The target is elongation factor 1-beta from Archaea, a nucleotide exchange factor in protein synthesis. The site is mostly a surface of beta strands, bordered by loops, a little helix and both ends of the chain. The binder is a nanobody.

Target sequence: MGAVAVILRVMPESPEVDIEALKAAIREKIPGVSDMRDEPIGFGLVALKVATVIQDEEGATDGIESQFLDIPGVDRAEIVDLSRMI

Starting nanobody: QVQLQESGGGLVQPGGSLRLSCAASGFTFRESDMSWVRQAPGEGREWVSSILGRGNPAYYADSVKGRFTIARDNVKNTLYLLMDSLKSDDTAVYYCARVRVTIDDVEVSWGQGTQVTVSS

Predicted complex (target, then binder):
Amino acid sequence: MGAVAVILRVMPESPEVDIEALKAAIREKIPGVSDMRDEPIGFGLVALKVATVIQDEEGATDGIESQFLDIPGVDRAEIVDLSRMI
Amino acid sequence: QVQLQESGGGLVQPGGSLRLSCAASGFTFRESDMSWVRQAPGEGREWVSSILGRGNPAYYADSVKGRFTIARDNVKNTLYLLMDSLKSDDTAVYYCARVRVTIDDVEVSWGQGTQVTVSS
């Protein structure tokens, strides 16, 4: 019921994944993306935190995680925070 | 600095239609997520509809789905709510809201509201 803001942590498959290209791919595939931030984790690895808005309905959280996993270069995508948009 | 001004409310009979407008300034409208929220007398605020800045997907509360349409005009910086098949339960003050979602925060800016009254 309503729209929710979700924060995902997206892990690239390897340090060789081009982070700027990955950000561009996320913006193309995920229409609700509102913010992204690099999260360096060491040894050349950079994760992304992504803020996105989804409809609060059954299956929405699994759906958004699956959408991220379909993007080339993504190893893991998991929701780490949820809040009501309004 | 964010300014939102709603208009288009009024008195209408059941089954009627109205178009609400929200003139926006003080922010980059085309990139902003926008919402309509309503409040009936003596009740809390009820989310009605949202339209996102990117790609413009639109979401609706179950109570209005199929009857209301949210739209935006990024040239005129104006948000709309097209309301069809109005019922008495739709009587409320309707507020336009700008929502900014970041990694750190969700910020909401509200308009003053416009009254919609559905009465026979």

All structures and shifts in binding here come from computation, not experiment. Numbering runs sequentially along each chain, without an antibody scheme, and residues belong to the binder unless marked as the target's.

At the start, CDR2 lies against target Arg27, Pro31 and Val53 to Gln55. CDR3 makes backbone hydrogen bonds with target Ser34 and Asp35 and reaches the target's hydrophobic tail, Met85 and Ile86.

Trial 1 combines p.Tyr59Glu and p.Val108Tyr. Tyr59 in CDR2 rests on target Ile54 and Gln55, while Val108 in CDR3 grazes the tail. The pair is predicted to weaken binding. Glu59 hydrogen-bonds to target Gln55 and Tyr108 to the backbone of target Ile86, but packing is lost at target Ile54 and along the tail. The new bonds probably fail to repay that loss.

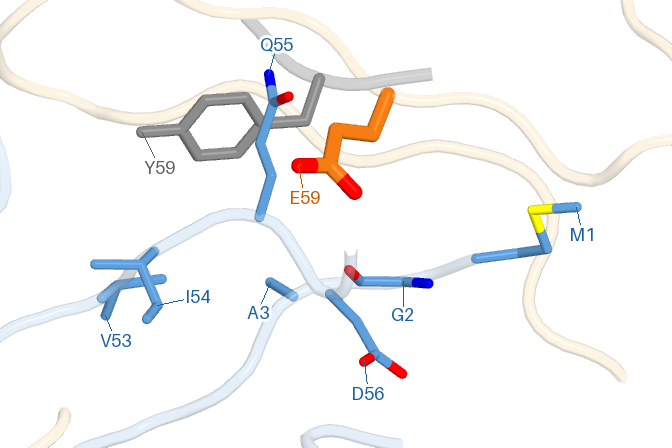
The p.Tyr59Glu change near target Ile54 and Gln55, with the old side chain gray, the new one orange and target residues blue. In every panel, a dashed line is a polar contact in that particular model; the text counts only contacts that most of the models share.

Trial 2 makes p.Ile103Thr and p.Val106Asn in CDR3. Ile103 nestles among target Ile7, Asp35, Arg37 and Lys49 to Ala51, and Val106 meets target Met85. Computed binding holds about level, and the starting design stays. Thr103 keeps the backbone bond but covers less surface, a loss perhaps offset by hydrogen bonds from Asn106 to the backbone of target Arg84 and Met85.

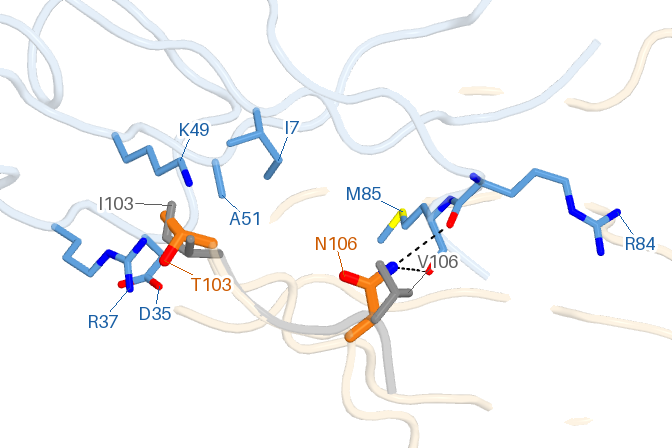
Changes p.Ile103Thr and p.Val106Asn, with target Asp35, Lys49, Arg84 and Met85.

Trial 3 pairs p.Asp33Tyr with p.Tyr59Leu. Asp33 in CDR1 touches target Met85, and Tyr59 covers target Ile54 and Gln55. The variant ranks far worse. It cannot be placed reliably on the target, so its contacts offer no explanation.

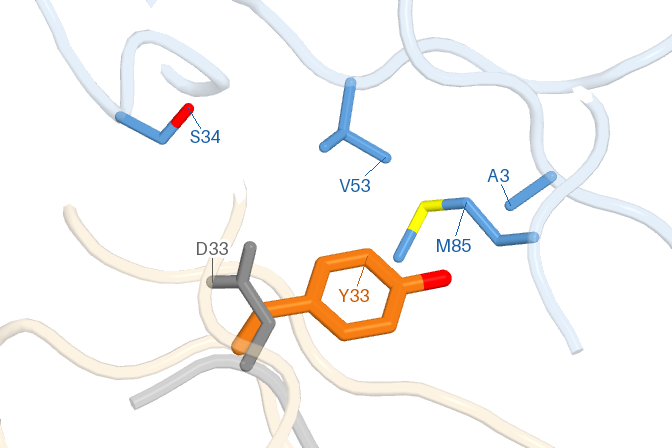
The p.Asp33Tyr change beside target Ser34, Val53 and Met85.

Trial 4 introduces p.Thr102Arg in CDR3, where threonine only brushes target Ile7, Asp35 and Ala51. The change is predicted to improve binding, giving a new best design so far. Arginine is just as peripheral. Elsewhere, Ser35 gains contact with target Ile86 and Val106 eases off target Met85, which leaves the gain without a clear cause.

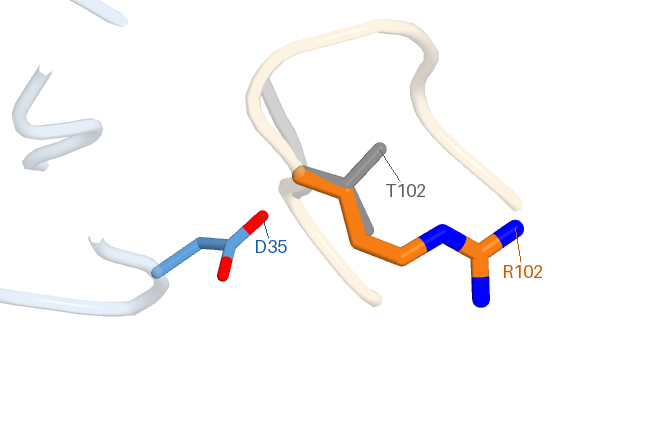
The p.Thr102Arg change beside target Asp35.

Trial 5 applies p.Ile103Val, shortening the side chain that spans the target's strands from Ile7 to Ala51. Predicted binding is essentially unchanged, and isoleucine stays. Valine leaves target Ile7, Val50 and Ala51 but retains the backbone bond and contact with target Asp35, Arg37 and Lys49, which apparently suffices.

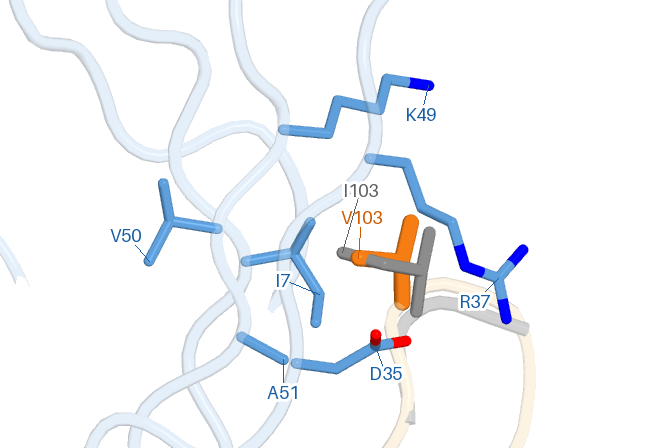
The p.Ile103Val change among target Ile7, Asp35, Arg37 and Lys49.

Trial 6 combines the same p.Ile103Val on the strands with p.Val108Thr, at a valine now resting on target Ile86. Computed binding goes down. Thr108 only skims the tail, and framework Trp110 loses target Ile86. Since Val103 alone makes little difference, suspicion falls on the threonine.

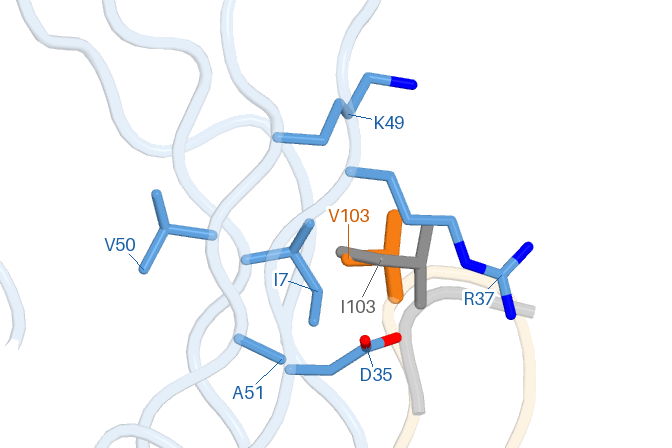
The p.Ile103Val change, with target Asp35, Lys49, Val50 and Ala51.

Trial 7 tests p.Arg102Leu, replacing an arginine that hardly reaches target Ile7, Asp35 and Ala51. It is predicted to impair binding severely. Leucine settles against target Asp35, but Asp33, Ser35 and Val108 all lose their hold on the tail. A local contact may come at the price of shifting the wider interface.

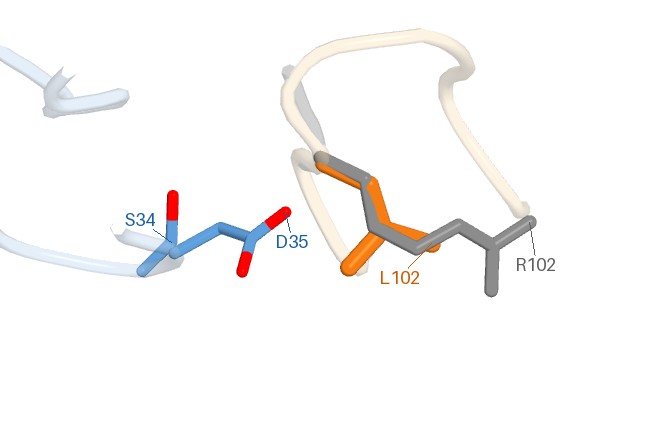
The p.Arg102Leu change near target Ser34 and Asp35.

Trial 8 joins p.Tyr59Asn to p.Asp104Asn. The tyrosine lies over target Ile54 and Gln55, and Asp104 in CDR3 forms a salt bridge with target Arg37. Computed binding falls sharply, and no dependable arrangement of the complex emerges. Losing the ring, the charge or both could be responsible.

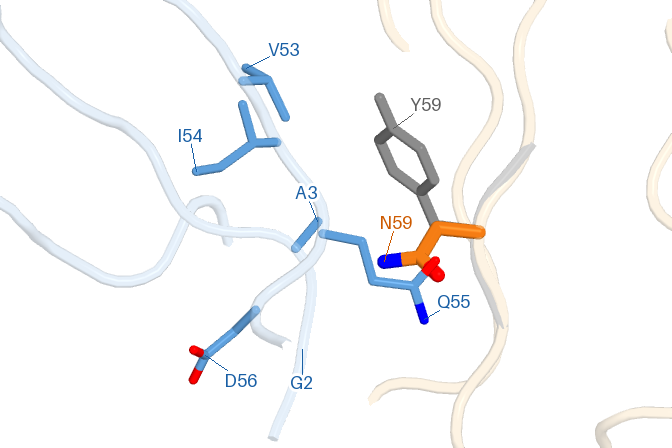
The p.Tyr59Asn change, laid onto the earlier design's pose, near target Ile54 and Gln55.

Trial 9 makes p.Ser35Ile in CDR1, where serine meets target Ile86. This design ranks far worse. Its position on the target is uncertain, though a bulky, branched side chain may well crowd the space that the tail occupies.

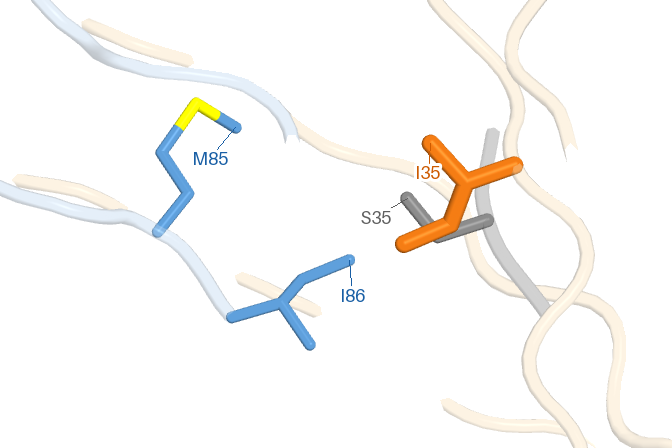
The p.Ser35Ile change beside target Met85 and Ile86.

Trial 10 takes p.Val108Thr alone, putting a hydroxyl in place of a methyl on a residue that touches target Ile86. The change is predicted to weaken binding. Both Thr108 and nearby Val99 lose their packing against target Ile86. The two side chains are similar in shape, so polarity is the likely cause.

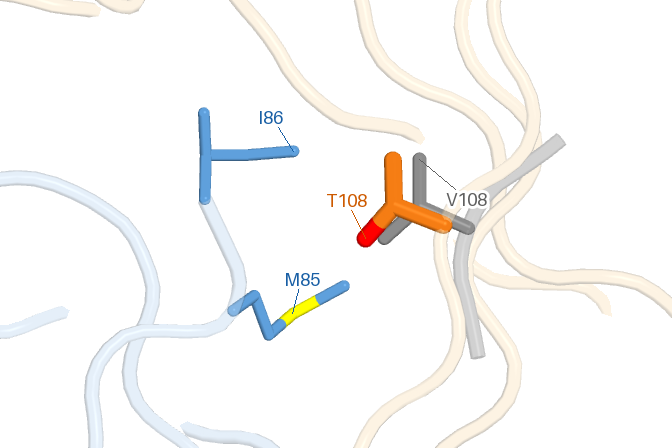
The p.Val108Thr change beside target Met85 and Ile86.

Trial 11 couples p.Asp33Ile with p.Val108Thr, at residues touching target Met85 and Ile86 respectively. The combination ranks worse. Ile33 turns to target Val53, while Ser35, Val99 and Thr108 lose target Ile86. Contacts gained elsewhere apparently do not make up for the threonine.

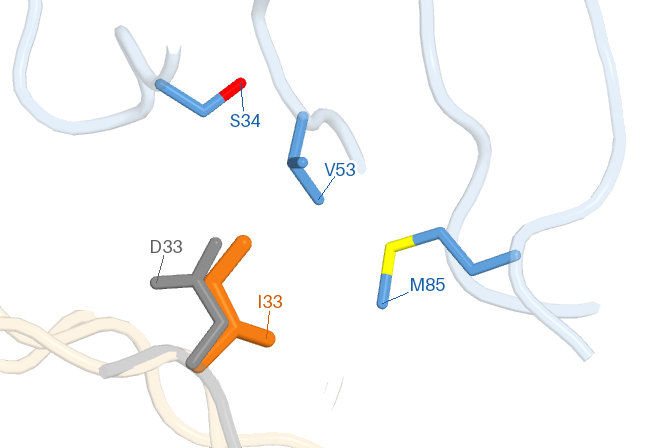
The p.Asp33Ile change among target Ser34, Val53 and Met85.

Trial 12 brings together p.Arg102Thr and p.Val106Ile. Arg102 skirts target Ile7, Asp35 and Ala51, and Val106 now scarcely reaches target Met85. Computed binding goes up, and this becomes the best design so far. Thr102 leans on target Asp35, and Ile106 spans target Ala5 and Met85. With position 102 restored, Ile106 is the only difference from the start, suggesting that its extra carbon usefully fills a hydrophobic gap.

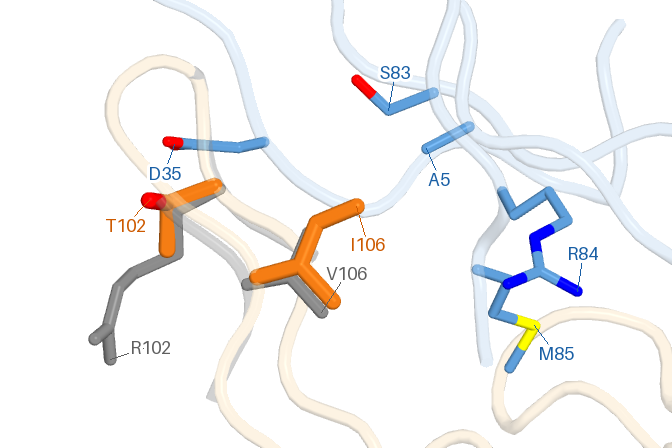
Changes p.Arg102Thr and p.Val106Ile, with target Ala5, Asp35 and Met85.

Trial 13 introduces p.Val108Met at the valine adjoining target Ile86. It is predicted to weaken binding greatly. Methionine reaches both target Met85 and Ile86, but Asp33, Ser35 and Val99 lose contacts there. The longer chain probably nudges the tail away from its other partners, so hydrophobicity alone seems insufficient.

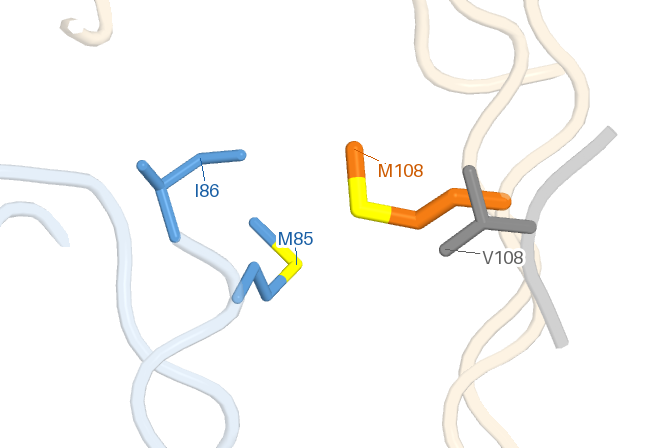
The p.Val108Met change near target Met85 and Ile86.

Trial 14 combines p.Ser35Gly and p.Arg54Asn. Ser35 touches target Ile86, and Arg54 in CDR2 sits near the similarly positive target Arg27. The variant ranks far worse, with no trustworthy model of the complex. Glycine may leave the tail unsupported, but the two effects cannot be separated.

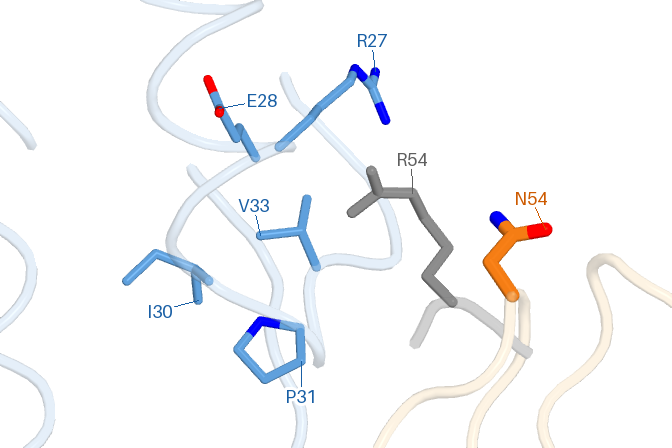
The p.Arg54Asn change, laid onto the earlier design's pose, near target Arg27 and Pro31.

Trial 15 makes p.Ser50Ala and p.Arg54Glu in CDR2. Ser50 lightly touches target Ala3 and Met85, while Arg54 neighbours target Arg27. The design ranks about the same, and neither change is kept. Ala50 meets target Met85, Glu54 finds no lasting partner, and Ser35 and Val108 slip from target Ile86. Any relief of charge repulsion may be small or cancelled by these losses.

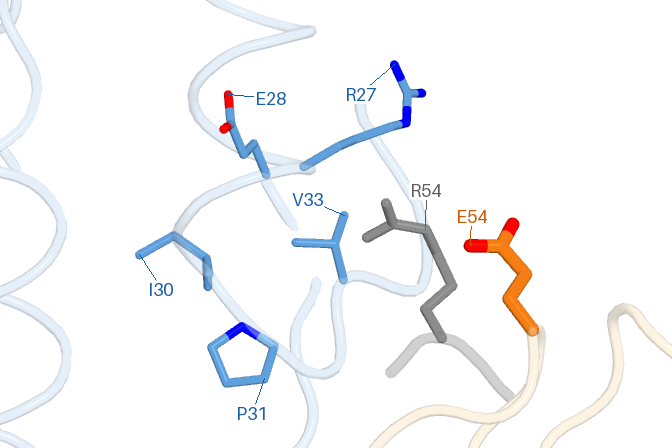
The p.Arg54Glu change near target Arg27, Glu28 and Pro31.

Trial 16 tests p.Val101Leu in CDR3. The valine sits on target Ala5 and Val53, with its backbone bonded to target Ser34. Computed binding drops steeply. Leucine contacts target Ala5, Ser34, Ala51 and Thr52, but the backbone bond disappears, as do tail contacts from Asp33, Ser35 and Ile106. Its bulk probably pushes the loop out of alignment.

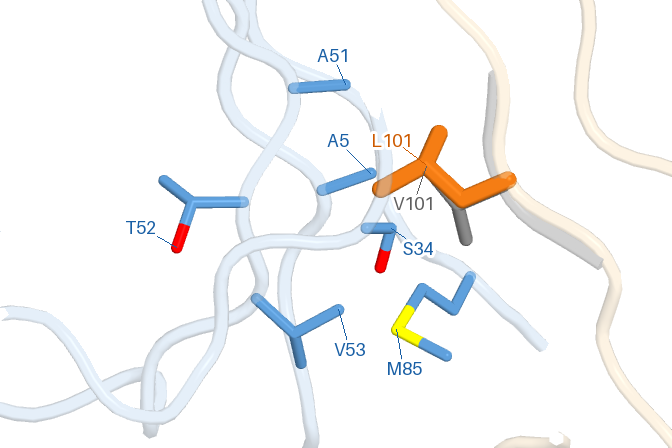
The p.Val101Leu change among target Ala5, Ser34, Ala51 and Val53.

Trial 17 pairs p.Ser35Asn with p.Gly55Ala. Ser35 borders target Ile86, whereas Gly55 in CDR2 has no consistent partner. Together they are predicted to impair binding heavily. Asn35 still touches target Ile86 and Ala55 stays unengaged, but Asp33 and Val108 lose the tail and Tyr59 loses target Ile54. Crowding at position 35 or an altered CDR2 turn could account for this.

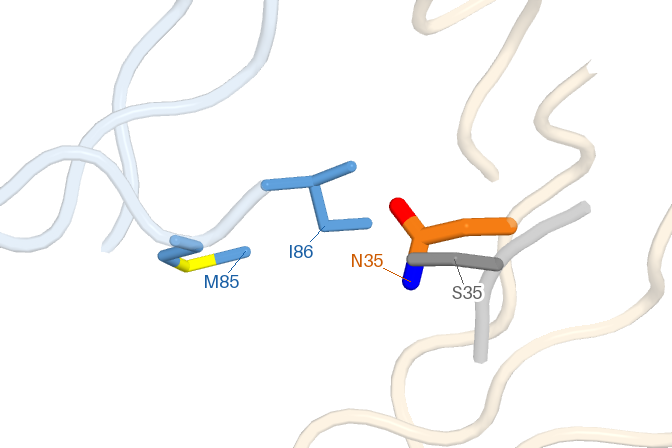
The p.Ser35Asn change beside target Met85 and Ile86.

Trial 18 makes p.Asn56Gly and p.Tyr59Phe in CDR2. Asn56 has no stable contact, and Tyr59 rests on target Ile54 and Gln55. The pair is predicted to strengthen binding, and both changes are kept. Gly56 grazes target Pro31, while Phe59 preserves the ring's contacts and adds target Ala3. A less polar ring or a more pliable turn may help, though neither is tested alone.

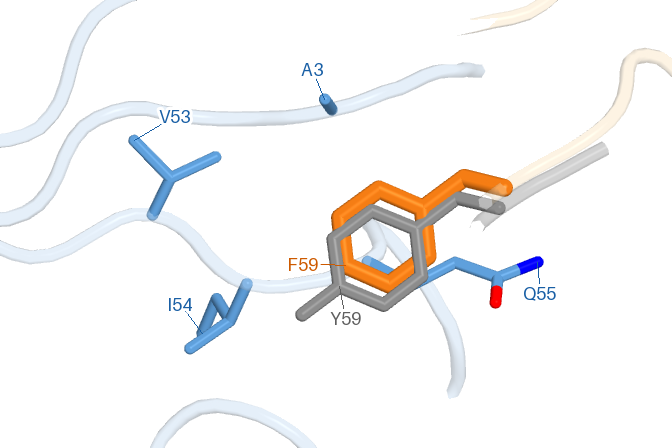
The p.Tyr59Phe change among target Ala3, Ile54 and Gln55.

This design is the best overall. It carries p.Asn56Gly, p.Tyr59Phe and p.Val106Ile, ranks far better than the start and has a confidently predicted interface.

Final sequence: QVQLQESGGGLVQPGGSLRLSCAASGFTFRESDMSWVRQAPGEGREWVSSILGRGGPAFYADSVKGRFTIARDNVKNTLYLLMDSLKSDDTAVYYCARVRVTIDDIEVSWGQGTQVTVSS

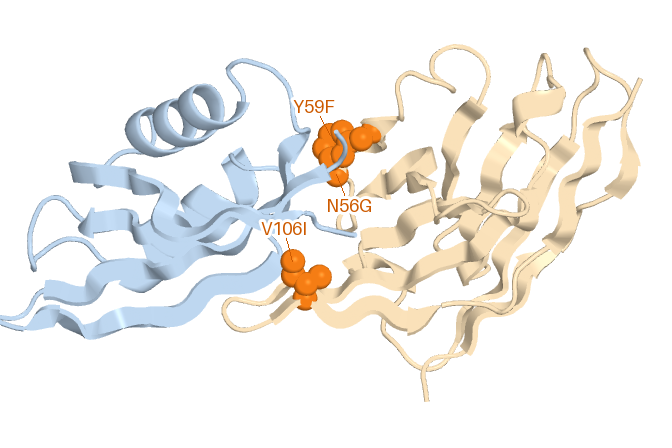
The final complex, with the target pale blue, the binder pale orange and side chains that differ from the start as orange spheres.

The predictions favor a binder that cradles target Met85 and Ile86 in a close-fitting, largely hydrophobic surface, built from Asp33, Ser35, Leu52, Val99, Ile106 and Val108 with framework Val37, Trp47 and Trp110. They prefer a small serine at 35, isoleucine at 106 and a compact, nonpolar valine at 108.

Along the target's strands, they favor Val101 and the backbone bonds from positions 101 and 103, although 103 tolerates a smaller side chain. The salt bridge from Asp104 to target Arg37 and an aromatic ring at 59, best as phenylalanine alongside Gly56, look worth keeping, on the evidence of paired changes only. The predictions argue against extra bulk at 35, 101 or 108, polarity at 108, and new local contacts that cost the binder its broader hold on the target's tail.